# Reshaping an antibody against a DUF2283 protein

The target was a DUF2283 domain-containing protein from Planctomicrobium piriforme, possibly just one domain of it. The site spanned several strands and neighboring loops, mixing hydrophobic side chains with arginines.

Target sequence: MNFDRASGQMVANDIDGNEYILDWVETIRQDDHPGKLLKASSIVIFRDSMGRVIGVELIEPDVFALCESGRTIYFTSGDNPSAWM

The binder was an antibody Fv with heavy (VH) and light (VL) variable domains, numbered sequentially along each chain.

Starting design: VH: DVQLQESGPSLVKPSQTLSLTCSVTGDSITRGFWSWIRKFPGNRLEYMGFVNPKGETGYNPSLKSRISITRDTSKNQYYLDLNSVTTEDTATYYCANTWLGYWGQGTLVTVSA VL: DIVLTQSPATLSVTPGNSVSLSCRASQSILNSLHWYQQKSHESPRLLIKYASILESGIPSRFSGSGSGTDFTLSINSVETEDFGMYFCQQDYDSISTFGGGTKLEIK

Computed backbone of the complex, before any changes:
């Protein structure tokens, strides 16, 4: 069984120029029964530099919102997770 | 394939510093979070701390300032120093990247006079 | 500090029967709860990640459920190779914690 497991580090900035470095791991929600393989939704888990789980919502391919603060952050470099979100 | 291997002494005297090395192959320690975890006699697991991609660390408060985790990115190794050990520090020590499910083989360290 | 309480401490079971293991968190950890198996003299083996997602290569008789504070690992039709220790782990916070473990042993 080959599970699609993507991971990376995203660098993004908010409008005030604050930089956010977030590590992320994609995991596939999949009910893997014999003879049955459904295309599953993916979830992406984001963590800050101290390893704490951070809520992140996709707005557009290069634009995200931090769930706790509501701040918008813009992808600038690294590994963009939007294709799995 | 990612492999982690612990190395260091198996016997340490009380009050000394326990020093261990984790050698990593198959992935760079500059990517993700790399940790030390120990298992005491009686099967209790304790997460000790981590080093992140920037080389910053976070430590279990129960170990206070006795613990230090460092790394050498040119050797793809990271290290544990635990100061002022007592017999209560006797445990099997693992290096791990638990986000990706990778664990070393573990090394038993006995603290005994 | 997020405390994980596993129960029971020991489960005795005849192969072929099914069991459920409990892990309860002292505060909500959403779905950031993982289950490990550890046999004597081996490293922990990840079974279930994020409460319910089966790790690659793990038999389908293992399943996980729950969210928030109450989590369950289920083993349907226990096989002889399943005996050993089972731990839950949370990595919701910066410093991870583990439950005290459940020993699964032959009846």
């Amino acid at each position: 069984m080959n599970f699609d497991r993507a991971s990376g580090q995203m660098v993004a900035n908010d409008i005030d120029g604050n930089e956010y470095i977030l590590d992320w791991v994609e995991t596939i929600r999949q009910d893997d029964h014999p003879g049955k393989l459904l295309k599953a939704s993916s979830i992406v888990i984001f963590r800050d530099s101290m390893g704490r789980v951070i809520g992140v919502e996709l707005i557009e391919p290069d634009v995200f919102a931090l769930c706790e603060s509501g701040r918008t952050i813009y992808f600038t470099s690294g590994d963009n997770p939007s294709a799995w979100m | 394939d990612v492999q982690l291997q612990e190395s260091g002494p198996s016997l340490v005297k009380p009050s000394q510093t326990l020093s261990l090395t984790c050698s990593v192959t198959g992935d760079s320690i500059t990517r993700g979070f790399w940790s030390w975890i120990r298992k005491f006699p009686g099967n209790r697991l304790e997460y000790m701390g981590f080093v992140n991609p920037k080389g910053e660390t976070g430590y279990n408060p129960s170990l206070k300032s006795r613990i230090s985790i460092t790394r050498d990115t040119s050797k793809n190794q990271y290290y544990l120093d635990l100061n002022s050990v007592t017999t209560e520090d006797t445990a099997t020590y693992y290096c791990a990247n638990t986000w990706l499910g990778y664990w070393g083989q573990g090394t038993l360290v006995t603290v005994s006079a | 500090d997020i405390v994980l309480t596993q129960s029971p401490a020991t489960l005795s079971v005849t192969p072929g029967n099914s069991v459920s293991l409990s892990c309860r968190a002292s505060q909500s950890i959403l779905n950031s709860l993982h289950w490990y198996q550890q046999k004597s003299h081996e490293s922990p083996r990840l079974l279930i990640k994020y409460a319910s997602i089966l790790e690659s290569g793990i038999p389908s008789r293992f399943s996980g459920s729950g969210s928030g504070t109450d989590f369950t690992l289920s083993i349907n039709s226990v096989e002889t190779e399943d005996f050993g220790m089972y731990f839950c782990q949370q990595d919701y916070d910066s410093i991870s914690t583990f439950g005290g473990g459940t020993k699964l042993e032959i009846k």

Every structure and binding outcome here was a computed prediction, and none was measured. Each step applied one or more swaps to the best design so far, the current lead.

## Step 1: VH N52->S, VH L100->Y, VL S32->V

For VH N52->S, VH L100->Y and VL S32->V together, the predicted outcome was a gain of affinity. VL S32 had only grazed target V53, whereas valine packed against both I45 and V53. VH 100 traded a backbone hydrogen bond to target R5 for packing on F3, and VH 52 lost its bond to the target's S49 backbone. Added hydrophobic contact may have helped, though no swap could be credited alone. All three were carried forward.

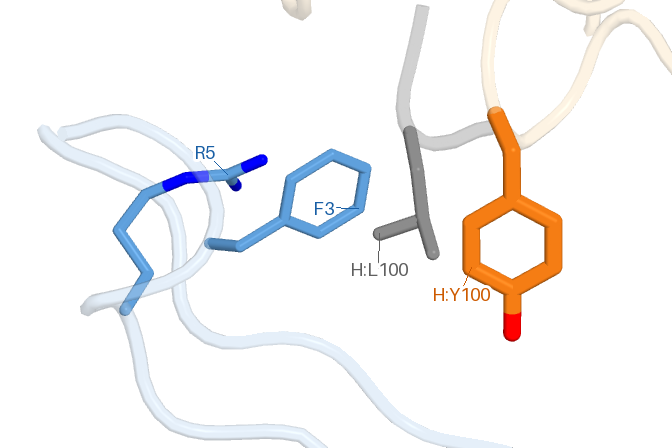
VH L100->Y near target F3 and R5, with the old side chain gray, the new one orange and target residues blue. Throughout, dashed lines are the polar contacts of just the one model drawn; some don't hold up in repeat predictions, and the text doesn't count them.

## Step 2: VL D93->W

When VL D93->W went into the binder, predicted affinity fell. Aspartate had brushed target G51 and R52; tryptophan brushed only G51, and the pose shifted. New contacts included a salt bridge from VH R31 to target D79, but VH F50 lost its packing on target M50, VL V32 its packing on target V53, and VL D91 its backbone hydrogen bond to target R47. The swap was dropped.

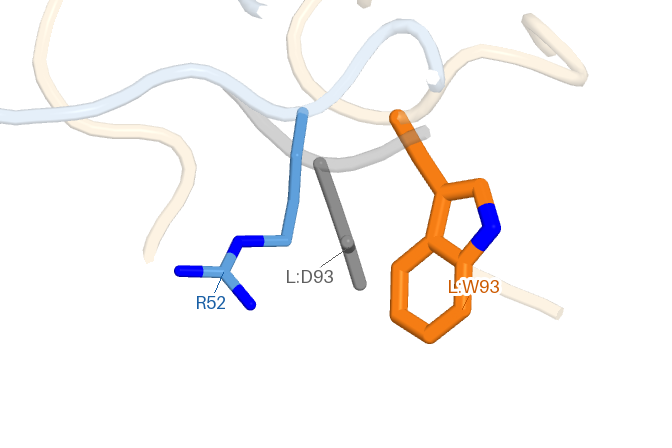
VL D93->W beside target R52.

## Step 3: VL V32->A

VL V32->A seemed to hurt predicted binding badly. Valine had rested against target I45 and V53, and with alanine the complex could not be modeled reliably. A lone methyl group was probably too small to cover that hydrophobic patch, and valine stayed.

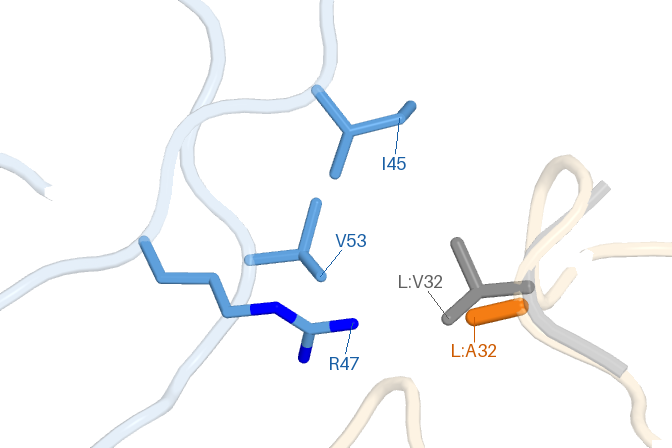
VL V32->A overlaid on the earlier pose, with target I45, R47 and V53.

## Step 4: VL Y50->E

Applied to the current lead, VL Y50->E strongly disfavored modeled binding. Tyrosine had lain across target V25, T27 and I45 while hydrogen-bonding to R47. Glutamate gave no dependable pose and was rejected. Its charge might suit an arginine, but it likely could not replace the ring's broad packing surface.

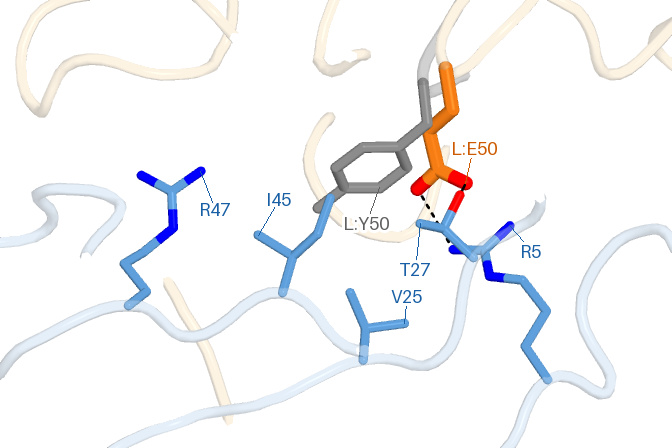
VL Y50->E among target R5, V25, T27, I45 and R47.

## Step 5: VL S94->F

Modeling VL S94->F returned severely impaired binding. Serine had hydrogen-bonded to the backbone of target M50. Phenylalanine lacks the hydroxyl and may have crowded that loop, although the variant's placement was too uncertain to tell. Serine was retained.

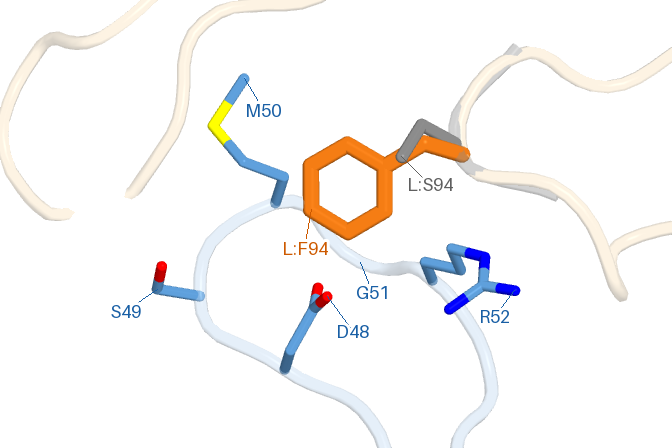
VL S94->F placed on the earlier pose, beside target D48 through R52.

## Step 6: VL I53->Q

For VL I53->Q, the prediction was a large gain of affinity. Isoleucine had packed against target R5 and T27. Glutamine gave up R5, kept T27, and reached target I28, both packing against it and hydrogen-bonding to its backbone. An available backbone group is a natural partner for an amide, which plausibly explained the gain. This became the current lead.

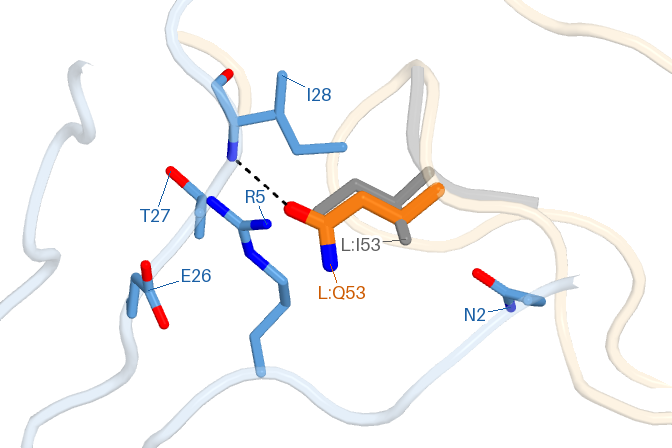
VL I53->Q with target N2, R5, E26, T27 and I28.

## Step 7: VH W99->R

With VH W99->R in the binder, computed affinity rose. Both side chains packed against target R47, but arginine added a hydrogen bond to the backbone of target G51. That bond apparently outweighed the cost of bringing two positive charges close together. The swap was kept.

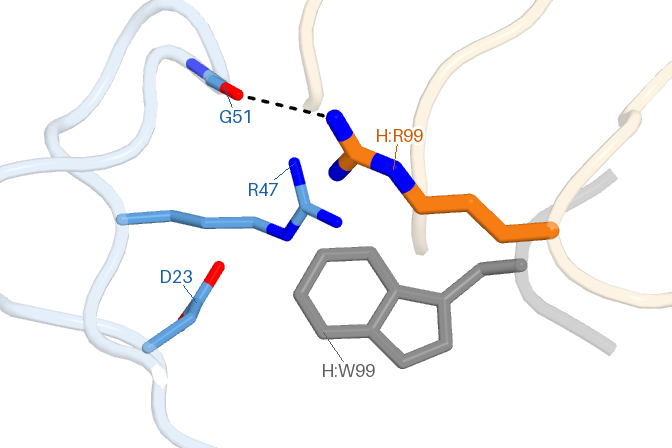
VH W99->R near target D23, R47 and G51.

## Step 8: VH R99->P, VL S52->Q, VL Y92->D

Together, VH R99->P, VL S52->Q and VL Y92->D appeared to do great harm to predicted binding. VL Y92 had packed on target V53, with a hydrogen bond between their backbones, while VL S52 had only skimmed target I28 and Q30. Losing the tyrosine ring or VH R99's bond to target G51 could have mattered, but no trustworthy pose emerged. The set was discarded.

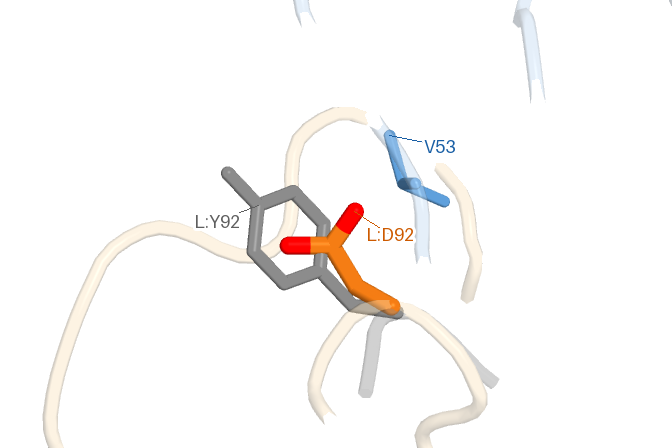
VL Y92->D superimposed on the earlier pose, beside target V53.

## Step 9: VL D91->S

In the current lead, VL D91->S heavily disfavored predicted binding. Aspartate had held target R47 through a salt bridge and a backbone hydrogen bond. Neutral serine could not supply the salt bridge, and the binder found no reliable placement, suggesting that this charge pair was an anchor. Aspartate stayed.

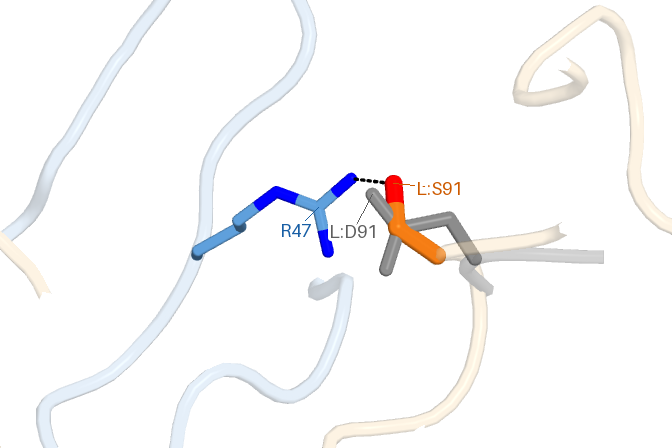
VL D91->S next to target R47.

## Step 10: VL V32->S, VL S52->T, VL Y92->W

The computed result for VL V32->S, S52->T and Y92->W was greatly impaired binding. VL V32 and Y92 had both leaned on target V53, while VL S52 was peripheral. Altering both partners of V53 may have disrupted that patch, but without a credible pose the cause remained open. None was kept.

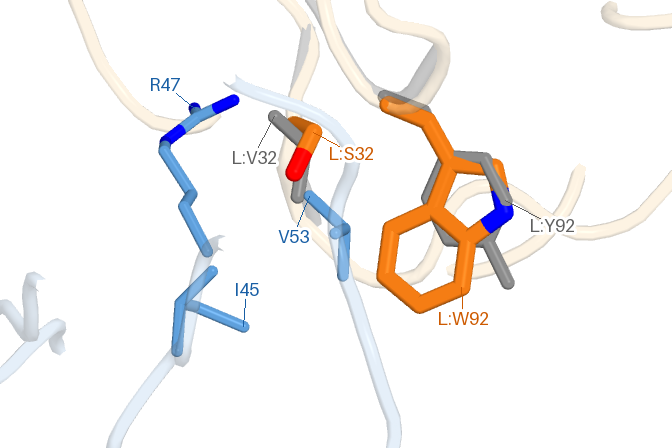
VL Y92->W and V32->S overlaid on the earlier pose, with target I45, R47 and V53.

## Step 11: VH F50->W, VH T57->L, VL S94->A

For VH F50->W, VH T57->L and VL S94->A, the expected outcome was a large loss of affinity. VH 50 still packed on target M50, and VH 57 still grazed it. VL S94 by now touched that loop only lightly, as did alanine. The pose shifted, however, and VL Q53 lost its packing on target I28. Extra bulk may have nudged the binder, though the local contacts explained little. The current lead stood.

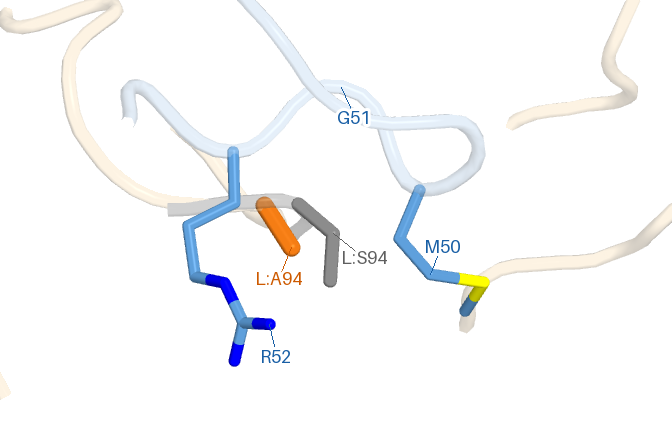
VL S94->A beside target M50, G51 and R52.

## Step 12: VH F50->L

When VH F50->L was introduced, predicted affinity roughly held. Leucine only brushed target M50, where phenylalanine had packed, while VL S52 gained packing on target Q30. The changes may have offset each other. Phenylalanine remained in the current lead.

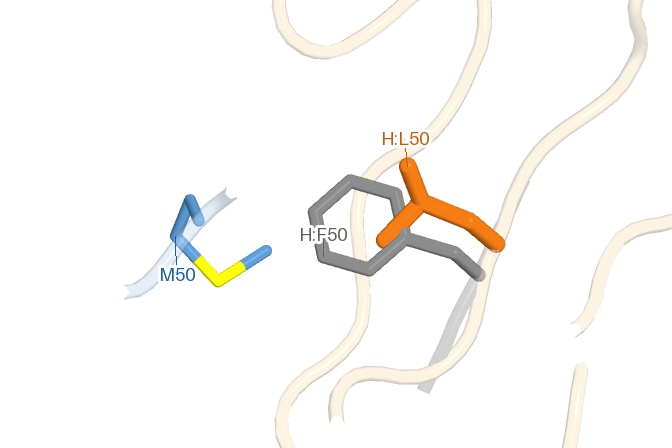
VH F50->L next to target M50.

## Step 13: VL L30->K, VL N31->S, VL D91->L

The combination of VL L30->K, N31->S and D91->L looked very damaging to modeled binding. VL L30 had made glancing contact with target I45 and V53, and VL N31 had hydrogen-bonded to target T27. The variant had no convincing pose and was dropped. Given step 9, losing the salt bridge to target R47 was a likely contributor, though the other swaps could have added harm.

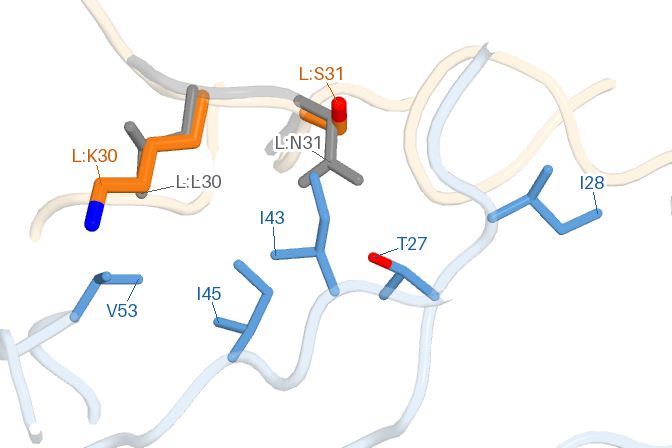
VL N31->S and L30->K set on the earlier pose, with target T27, I28, I43, I45 and V53.

## Step 14: VH R99->M

Applied to the current lead, VH R99->M disfavored computed binding. Methionine preserved the packing on target R47 and removed the like-charge pairing, but lost the hydrogen bond to target G51. Tryptophan had lacked that bond too, strengthening the inference that it gave arginine its advantage. Arginine stayed.

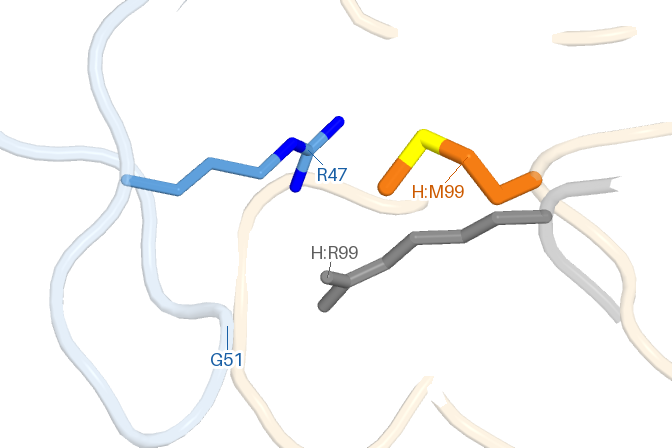
VH R99->M with target R47 and G51.

## Step 15: VH F33->P, VH R99->P, VL D93->G

Modeling VH F33->P, VH R99->P and VL D93->G gave sharply impaired binding. VH F33 had packed on target M50 and G51, VH R99 had engaged target R47 and G51, and VL D93 had made only marginal contact. Proline and glycine can also alter a loop's shape, but the pose was too uncertain to assign blame. All three were rejected.

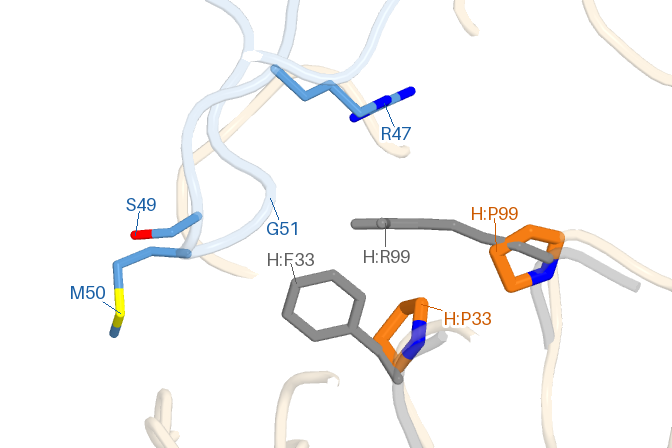
VH R99->P and F33->P near target R47, S49, M50 and G51.

## Step 16: VH F33->P

For VH F33->P alone, the predicted outcome was essentially no change in affinity. The ring's packing on target M50 and G51 disappeared, and proline made no consistent contact. That packing therefore seemed dispensable, pointing to the other swaps, or the combination, in step 15. The swap was not adopted.

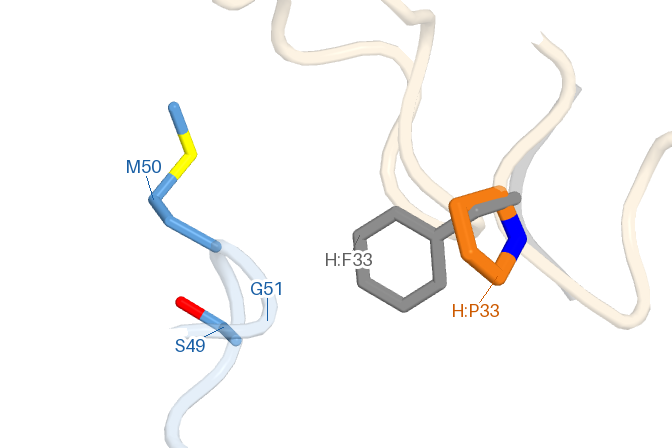
VH F33->P beside target S49, M50 and G51.

## Step 17: VH E56->S, VH R99->M, VL Q53->N

With VH E56->S, VH R99->M and VL Q53->N in place, predicted affinity fell steeply. VH 56 went from packing on target M50 to grazing it, and VH 99 again lost its bond to target G51. The shorter VL N53 kept its hold on target I28 but no longer packed on T27. These losses probably added up, despite a new hydrogen bond from VL S52 to the target's I28 backbone. The set was dropped.

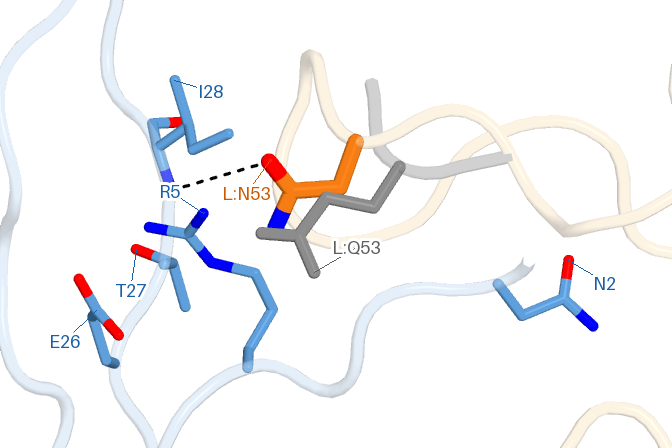
VL Q53->N with target N2, R5, E26, T27 and I28.

## Step 18: VL D93->E

In the current lead, VL D93->E was predicted to be about neutral for binding. Both acids only skimmed target G51 and R52, so the extra length brought no new interaction. Aspartate was retained.

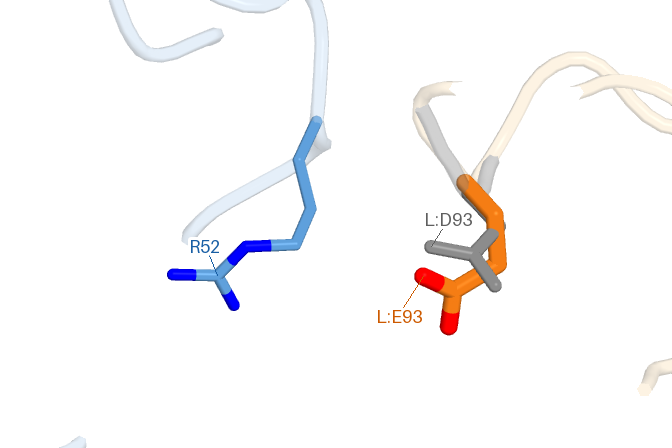
VL D93->E next to target R52.

## The resulting design

The best design came from step 7 and carried VH N52->S, W99->R and L100->Y with VL S32->V and I53->Q. It was predicted to bind far better than the start, with a confidently modeled interface.

Final design: VH: DVQLQESGPSLVKPSQTLSLTCSVTGDSITRGFWSWIRKFPGNRLEYMGFVSPKGETGYNPSLKSRISITRDTSKNQYYLDLNSVTTEDTATYYCANTRYGYWGQGTLVTVSA VL: DIVLTQSPATLSVTPGNSVSLSCRASQSILNVLHWYQQKSHESPRLLIKYASQLESGIPSRFSGSGSGTDFTLSINSVETEDFGMYFCQQDYDSISTFGGGTKLEIK

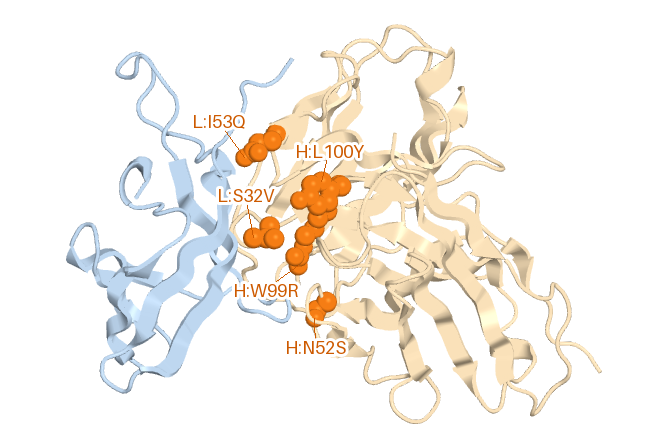
The final complex, with the target pale blue, the binder pale orange and side chains that differ from the start as orange spheres.

## What this target wanted

The predictions favored an acid at VL 91 to pair with target R47, tyrosine at VL 50 to cover the neighboring strands, and valine over alanine at VL 32 against target I45 and V53. VL Y92 and N31 also contacted the target, but were only changed alongside other positions.

They also favored long polar side chains that reached the target's backbone: glutamine at VL 53 for target I28, and arginine at VH 99 for target G51, even beside a like charge. The rings at VH 33 and VH 50 seemed less important, since each could be replaced singly by a smaller residue at little predicted cost.

The changes to avoid, on these predictions, were neutralizing VL 91, trading the VL 50 ring for an acid, shrinking VL 32, settling for packing alone at VH 99, and putting bulky aromatics at VL 93 or VL 94 beside the target's M50 to R52 loop.